# Fitting a minibinder to a DUF2237 surface

How do you cover a greasy patch when charged and polar groups crowd its edges? Burying hydrocarbon releases water, but every polar group buried alongside it needs a new partner. That is the problem posed by our target, a bacterial DUF2237 domain-containing protein. The structures and binding effects here are all predictions, and they may be mistaken.

The target sequence: MELCMQLNVIGEPLEPCCLDPVTGWMRNGFCDMYEDDVGMHHVCVQVSAEFLEFSKENGNDLTTANEHFPGLKPGDKWCLCTARWMQAFNQDMAPKIFIKSTSIEVLNYIPLPILQQMACDV

The starting minibinder, 69 residues long: MEKKRELYKEFMKKHPEILEEFLEEFGEEEEIEINEDGSLILTDKQAADFYRKQYKEFFEFLEEKLKNQ

Computed backbone of the complex, before any changes:
């Protein structure tokens, strides 16, 4: 795994999220920040069947593959849009987070204690 | 906090301007689909705009509710 020069939410070097399926705005396996990423794909999550169904019902179908998106299955890791994580959180449906693989940029929107409560890697 | 859904409903009732302003901005350009239970079906762009406007305010609301318990 390559090191990313960006930081995670605990101020350490950002770790890769997933390379199979390959994720990230630039499809480099990292939930790193790019200014043209209006969705802020910064939250590394492990999706569940329940979350995938919730997300599909609320406008974000992560299960259907196409030319630019592999389609996710329960257990897959993915760089989720910050707003989509929040949408699920507000409905008690948020997936678990990999803190070490979640961009520090997320702290502009979600307090660290909340992220820590949902963490599965620390 | 297992009941964020109910707290979020309460938050939105206290802040009707959030939904009203969002619908005014996007209702003129795009139709927004609504589920049978009243929840919104949003595209990624719509969701980013909608939740960006309320993130800190909702978390502040949650903290206030926890302190009063």
């Amino acid at each position: 795994m390559e090191l990313c020069m960006q930081l995670n939410v605990i101020g350490e070097p950002l770790e890769p999220c997933c390379l199979d399926p390959v994720t990230g705005w630039m499809r480099n396996g990292f939930c790193d920040m790019y200014e043209d990423d209006v969705g802020m794909h910064h939250v590394c999550v492990q999706v569940s069947a329940e979350f995938l169904e919730f997300s599909k019902e609320n406008g974000n179908d992560l299960t259907t593959a196409n030319e630019h998106f592999p389609g996710l299955k329960p257990g897959d890791k993915w760089c989720l849009c910050t707003a989509r994580w929040m949408q699920a959180f507000n409905q008690d449906m948020a997936p678990k987070i990999f803190i070490k693989s979640t961009s520090i940029e997320v702290l502009n929107y979600i307090p660290l204690p909340i992220l820590q409560q949902m963490a599965c890697d620390v | 906090m297992e009941k964020k859904r109910e707290l979020y409903k309460e938050f939105m009732k206290k802040h009707p301007e959030i939904l009203e302003e969002f619908l005014e901005e996007f209702g003129e350009e795009e139709e927004i689909e609504i589920n049978e239970d009243g929840s919104l079906i949003l595209t990624d762009k719509q969701a980013a705009d909608f939740y960006r406007k309320q993130y800190k305010e909702f978390f502040e609301f949650l903290e206030e509710k926890l302190k009063n318990q």

Each mutant is built on the running best and compared with it. Residues belong to the binder unless I assign them to the target.

## The two helices and the loop

We begin with K4R+Y51F. K4, in helix 1, rests on target F89 and forms a salt bridge with target D92; Y51, in helix 3, lies against target Q87. The pair is favored by the calculation and becomes the running best. R4 keeps the bridge and adds a hydrogen bond to target F89's backbone, while F51 also reaches target A83. Either arginine's extra donors or the greasier ring could be helping.

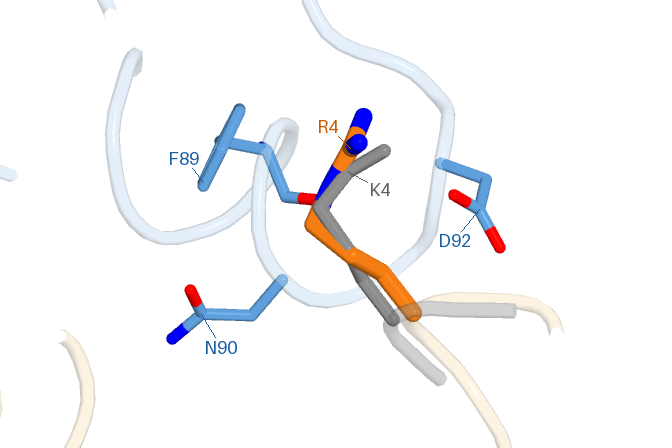
K4R beside target F89, N90 and D92, with the old side chain gray, the new one orange and target residues blue. Throughout, dashed lines are the polar contacts of just the one model drawn; the discussion ignores those that don't recur across predictions.

Now take L40V+A47Q+Y55M. L40 grazes target N58 and Q87, A47 sits against target R84, and Y55 contacts target M86 and Y109 and hydrogen-bonds to target N108's backbone. This is predicted to be strongly deleterious. No reliable binding pose emerges; glutamine may crowd alanine's spot, or methionine may replace the ring poorly.

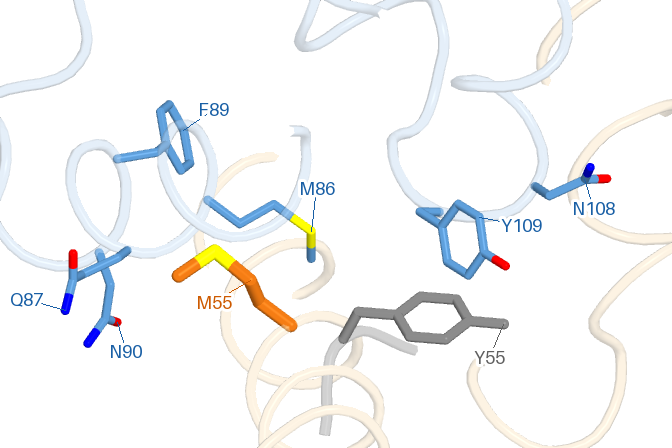
Y55M near target M86, N108 and Y109.

In L42F+A47S+F59Y, L42 makes backbone hydrogen bonds to target N58 and R84, A47 adjoins target R84, and F59 nestles among target F89, I110, P111 and I114. The calculation heavily disfavors the mutant, and cannot place it confidently. A hydroxyl in those hydrophobic surroundings is one suspect.

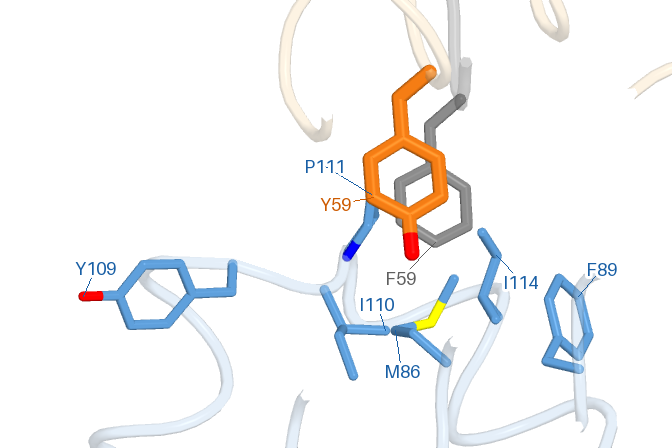
F59Y among target F89, I110, P111 and I114.

F51H+L62D alters a ring lying on target A83 and Q87 and a leucine skimming target F89. The predicted effect is severely deleterious, with no dependable pose. Both substitutions put polar groups near hydrocarbon, plausibly at a cost in lost hydration.

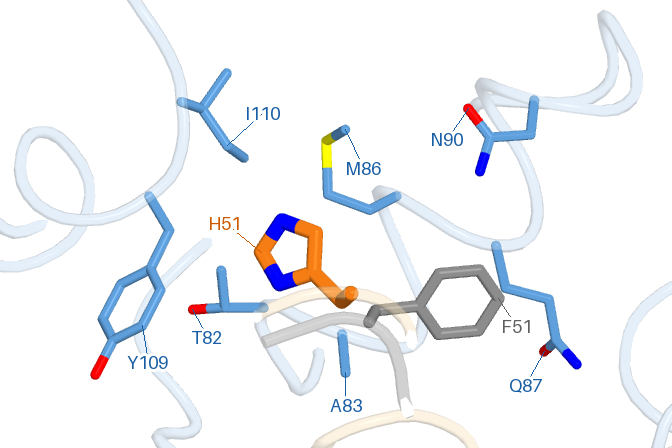
F51H with target A83, M86 and Q87.

R4L+I41N+Y55V replaces R4 at target F89 and D92, I41 at the fringe of target E57 to G59, and Y55 at target M86, N108 and Y109. It is strongly disfavored by the calculation, and its placement is uncertain. Leucine and valine cannot make their predecessors' side-chain hydrogen bonds, which may contribute.

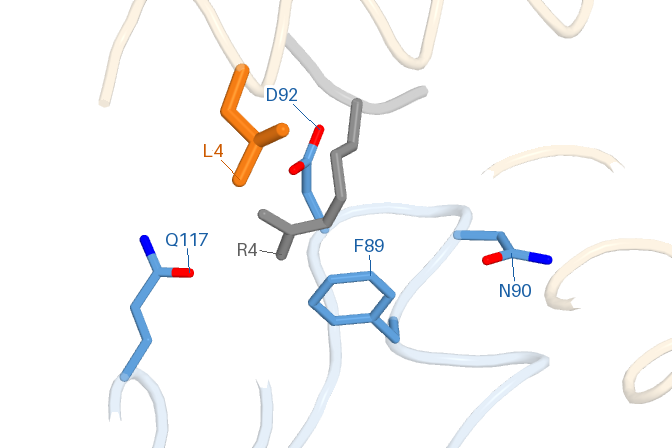
R4L laid onto the earlier design's pose, near target F89 and D92.

Consider R5K+A48V. R5 lies against target Q91 and hydrogen-bonds to it, while A48 only brushes target V38 and A83. This is predicted to be beneficial, and we carry both forward. K5 loses that bond but stays against target Q91, and V48 lightly touches more surface, including target M40 and C81. F51 and R52 now meet target M40, and S39 bonds to target N58, suggesting a snugger fit overall.

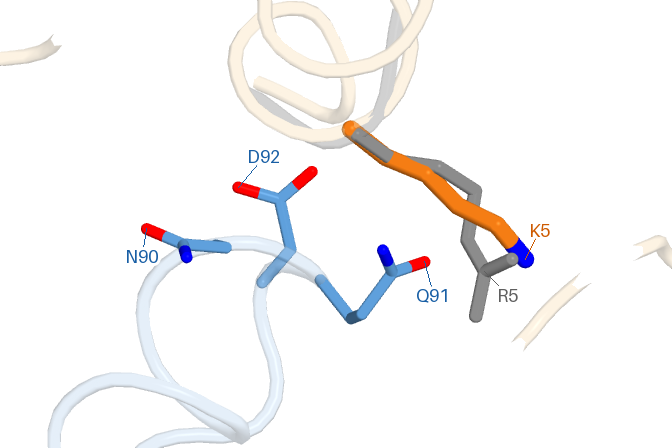
R5K beside target N90, Q91 and D92.

With R4V+Y8Q+T43D, we change R4 at target F89 and D92, Y8 against target N90, and T43, whose backbone bonds to target R84. The calculation disfavors it by a wide margin and finds no convincing pose. Helix 1 may suffer from losing both large side chains.

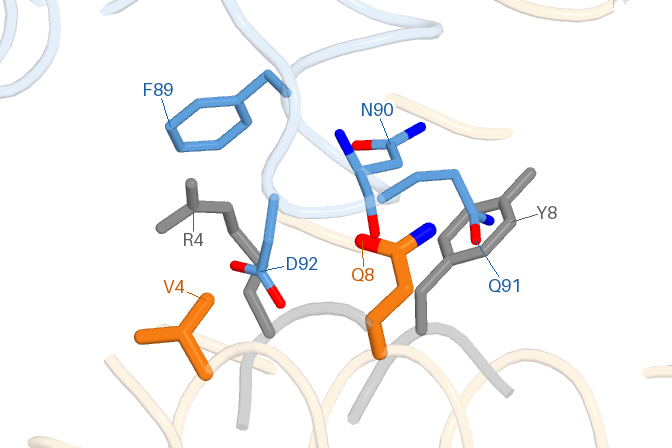
R4V and Y8Q laid onto the earlier design's pose, by target F89, N90 and D92.

## The loop and its neighbors

In E2R+L40M+V48I, E2 has no lasting target contact, L40 grazes target N58 and Q87, and V48 skims the patch around target A83. The result is predicted to be neutral, so the running best stays. I48 settles against target G39 and A83, while the other two positions remain peripheral. Closer packing need not mean a better design.

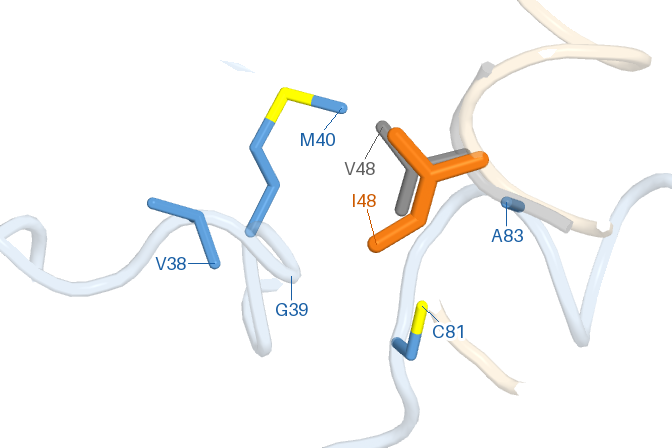
V48I near target G39, M40 and A83.

Next comes S39T+L40G+L66K. S39 hydrogen-bonds to target N58, L40 just reaches target N58 and Q87, and L66 makes no persistent contact. The calculation favors this mutant, our new running best. Yet T39 gives up the bond and merely brushes target Q91, G40 and K66 add nothing, and N35 loses its bond to target E57's backbone. The contacts don't explain the gain; perhaps glycine eases the loop's turn.

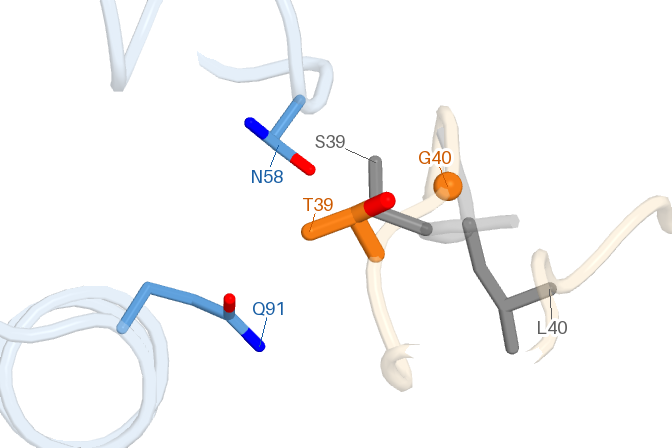
L40G and S39T with target N58 and Q91.

E2K+I41P+Q54T involves E2, which has no steady partner, I41, skirting target E57 to G59, and Q54, barely reaching target N90. The combination is predicted to be beneficial, and all three are kept. P41 makes the same light contacts, and neither K2 nor T54 engages the target steadily. Proline might steady the loop, but the contacts offer no explanation.

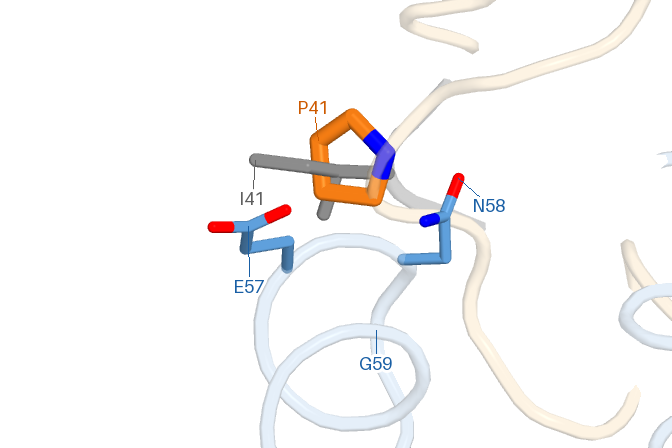
I41P alongside target E57, N58 and G59.

Y8L+L42I changes the ring on target N90 and the residue whose backbone bonds to target N58 and R84. It is sharply disfavored by the calculation, leaving no trustworthy pose. Isoleucine branches close to the backbone and could distort those bonds, though the missing ring could matter just as much.

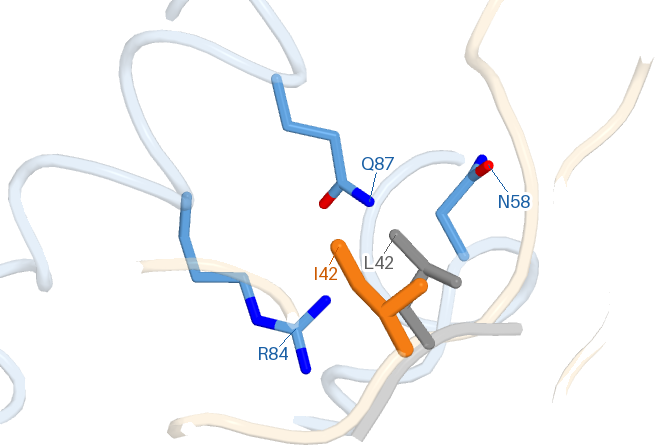
L42I laid onto the earlier design's pose, near target N58, R84 and Q87.

Now G40S+D44W+Y55M. G40's backbone bonds to target N58, D44 forms a salt bridge with target R84, and Y55 leans on target Y109. The prediction is strongly deleterious, without a settled pose. Tryptophan trades the charge pair for bulk, and serine may restrict the turn.

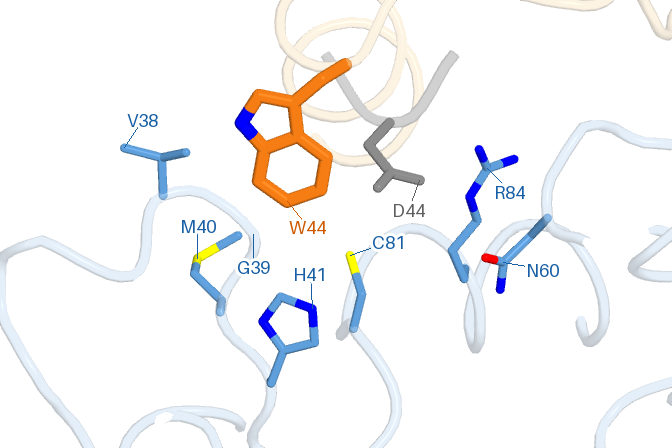
D44W laid onto the earlier design's pose, near target H41, C81 and R84.

In Y8N+T39N+L42T, Y8 rests on target N90, T39 on target Q91, and L42 ties its backbone to target N58 and R84. This is heavily disfavored by the calculation, and the pose is unresolved. Smaller, more polar residues at 8 and 42 may weaken packing, including the binder's own.

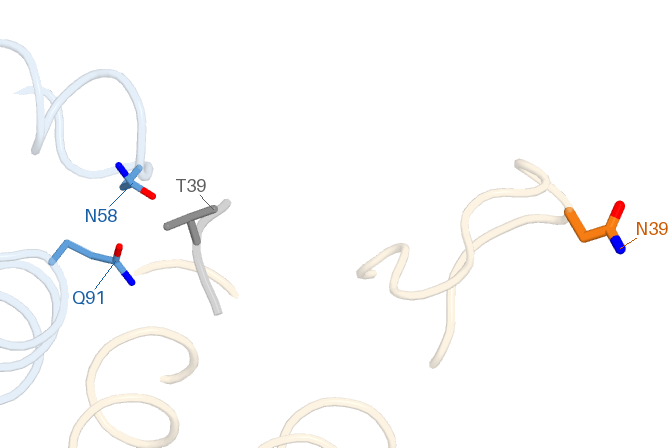
T39N laid onto the earlier design's pose, with target N58 and Q91.

## Helix 3 and helix 1

R52P+F59M replaces an arginine hydrogen-bonded to target Y109 and a ring against target M86, I110 and P111. It is predicted to be highly deleterious. The binder shifts: P52 meets target M86 and Y109, M59 moves to target F89, and the loop's contacts with target Q91 disappear, as does Y55's with target Y109. Proline probably disrupts helix 3, and methionine may fit less well than the ring.

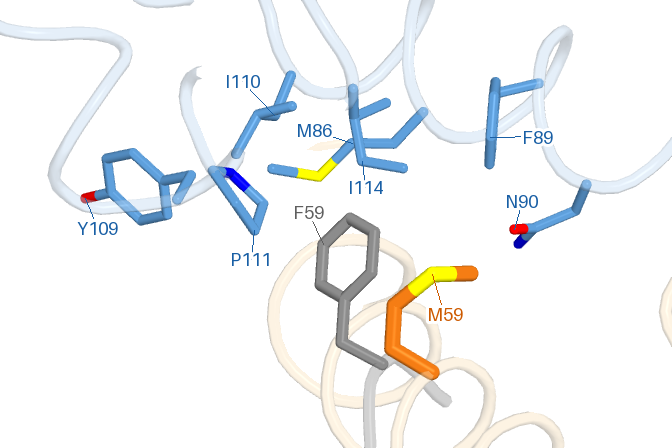
F59M among target M86, F89, I110 and P111.

For D44E+F51D, recall that D44 pairs with target R84; F51 now covers target T82, A83, M86 and Y109. The calculation strongly disfavors the pair. E44 abandons the salt bridge for target G39, H41 and C81, while D51 retains only target A83 and M86. Y55 gains contacts, but R52 loses its bond to target Y109. The likely costs are a broken charge pair and a carboxylate against hydrocarbon.

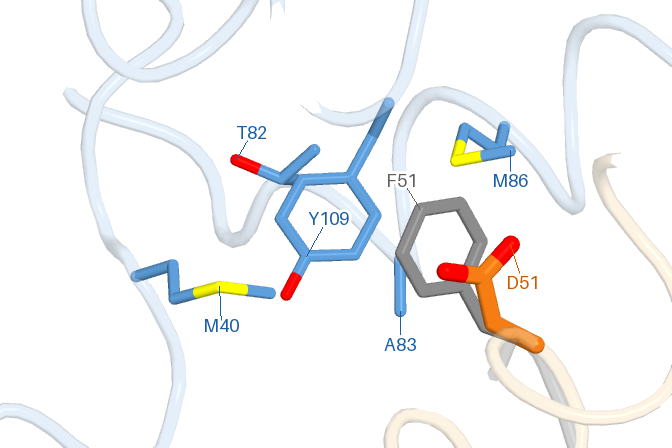
F51D against target T82, A83, M86 and Y109.

R4N+A47V changes R4, on target F89 and paired with target D92, and A47, against target R84. This is predicted to be deleterious. N4 holds on to target F89 and reaches target N90, but the salt bridge goes. V47 spreads onto target A83 and Q87, and other contacts appear elsewhere. The lost charge or crowding at 47 may outweigh those additions.

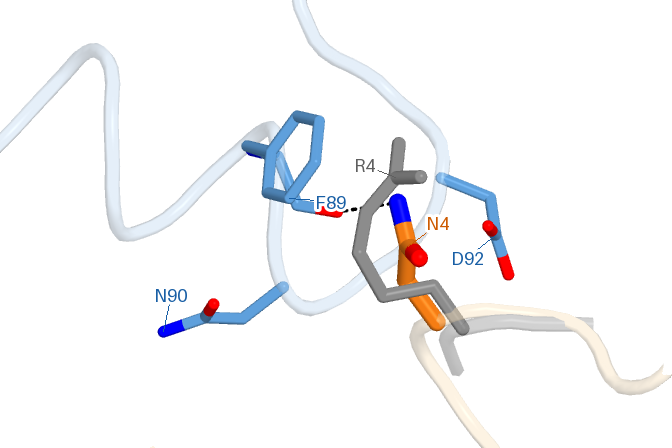
R4N beside target F89, N90 and D92.

R4Y+Y55N replaces that same arginine at target F89 and D92, along with the tyrosine on target Y109. The predicted effect is neutral, and the running best stands. Y4 lies on target F89 and hydrogen-bonds to target Q117, while N55 bonds to target Y109's backbone. These bonds may compensate for the lost salt bridge and ring packing, so neither seems indispensable.

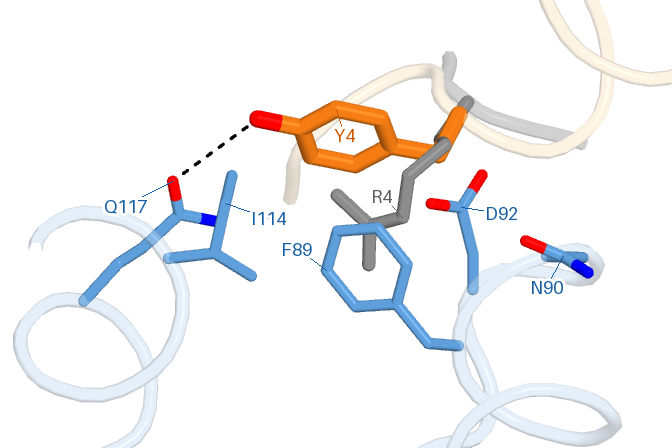
R4Y with target F89, D92 and Q117.

## The whole interface

The best design overall carries E2K+K4R+R5K+S39T+L40G+I41P+A48V+Y51F+Q54T+L66K. The calculation favors it greatly over the start and models its interface with confidence.

Its sequence: MKKRKELYKEFMKKHPEILEEFLEEFGEEEEIEINEDGTGPLTDKQAVDFFRKTYKEFFEFLEEKKKNQ

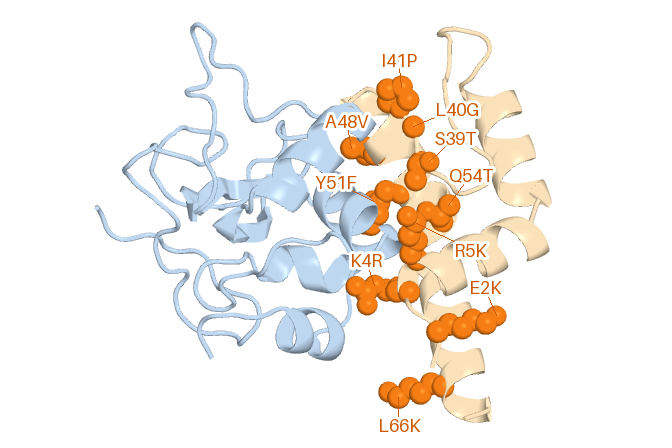
The final complex, with the target pale blue, the binder pale orange and side chains that differ from the start as orange spheres.

What does this target want? Substitutions always came in groups, so single-position preferences are inferences. The predictions favor a hydrophobic face on an unbroken helix 3: F51 over target T82, A83, M86 and Y109, F59 against target M86, I110 and P111, and valine or isoleucine at 48. Beside these, they favor R52 bonding to target Y109, and tyrosine or possibly asparagine at 55, both able to hydrogen-bond.

At the edges, they favor D44 paired with target R84, a small A47, and a loop with G40, P41 and L42 that offers backbone hydrogen bonds to target N58 and R84. On helix 1, they favor K5 at target Q91, Y8 on target N90, and a large hydrogen-bonding residue at 4, arginine or perhaps tyrosine, over target F89.

The predictions argue against polar replacements for F51 or F59, proline at 52, lengthening D44, and replacing Y8 or L42, even though L42 meets the target through its backbone.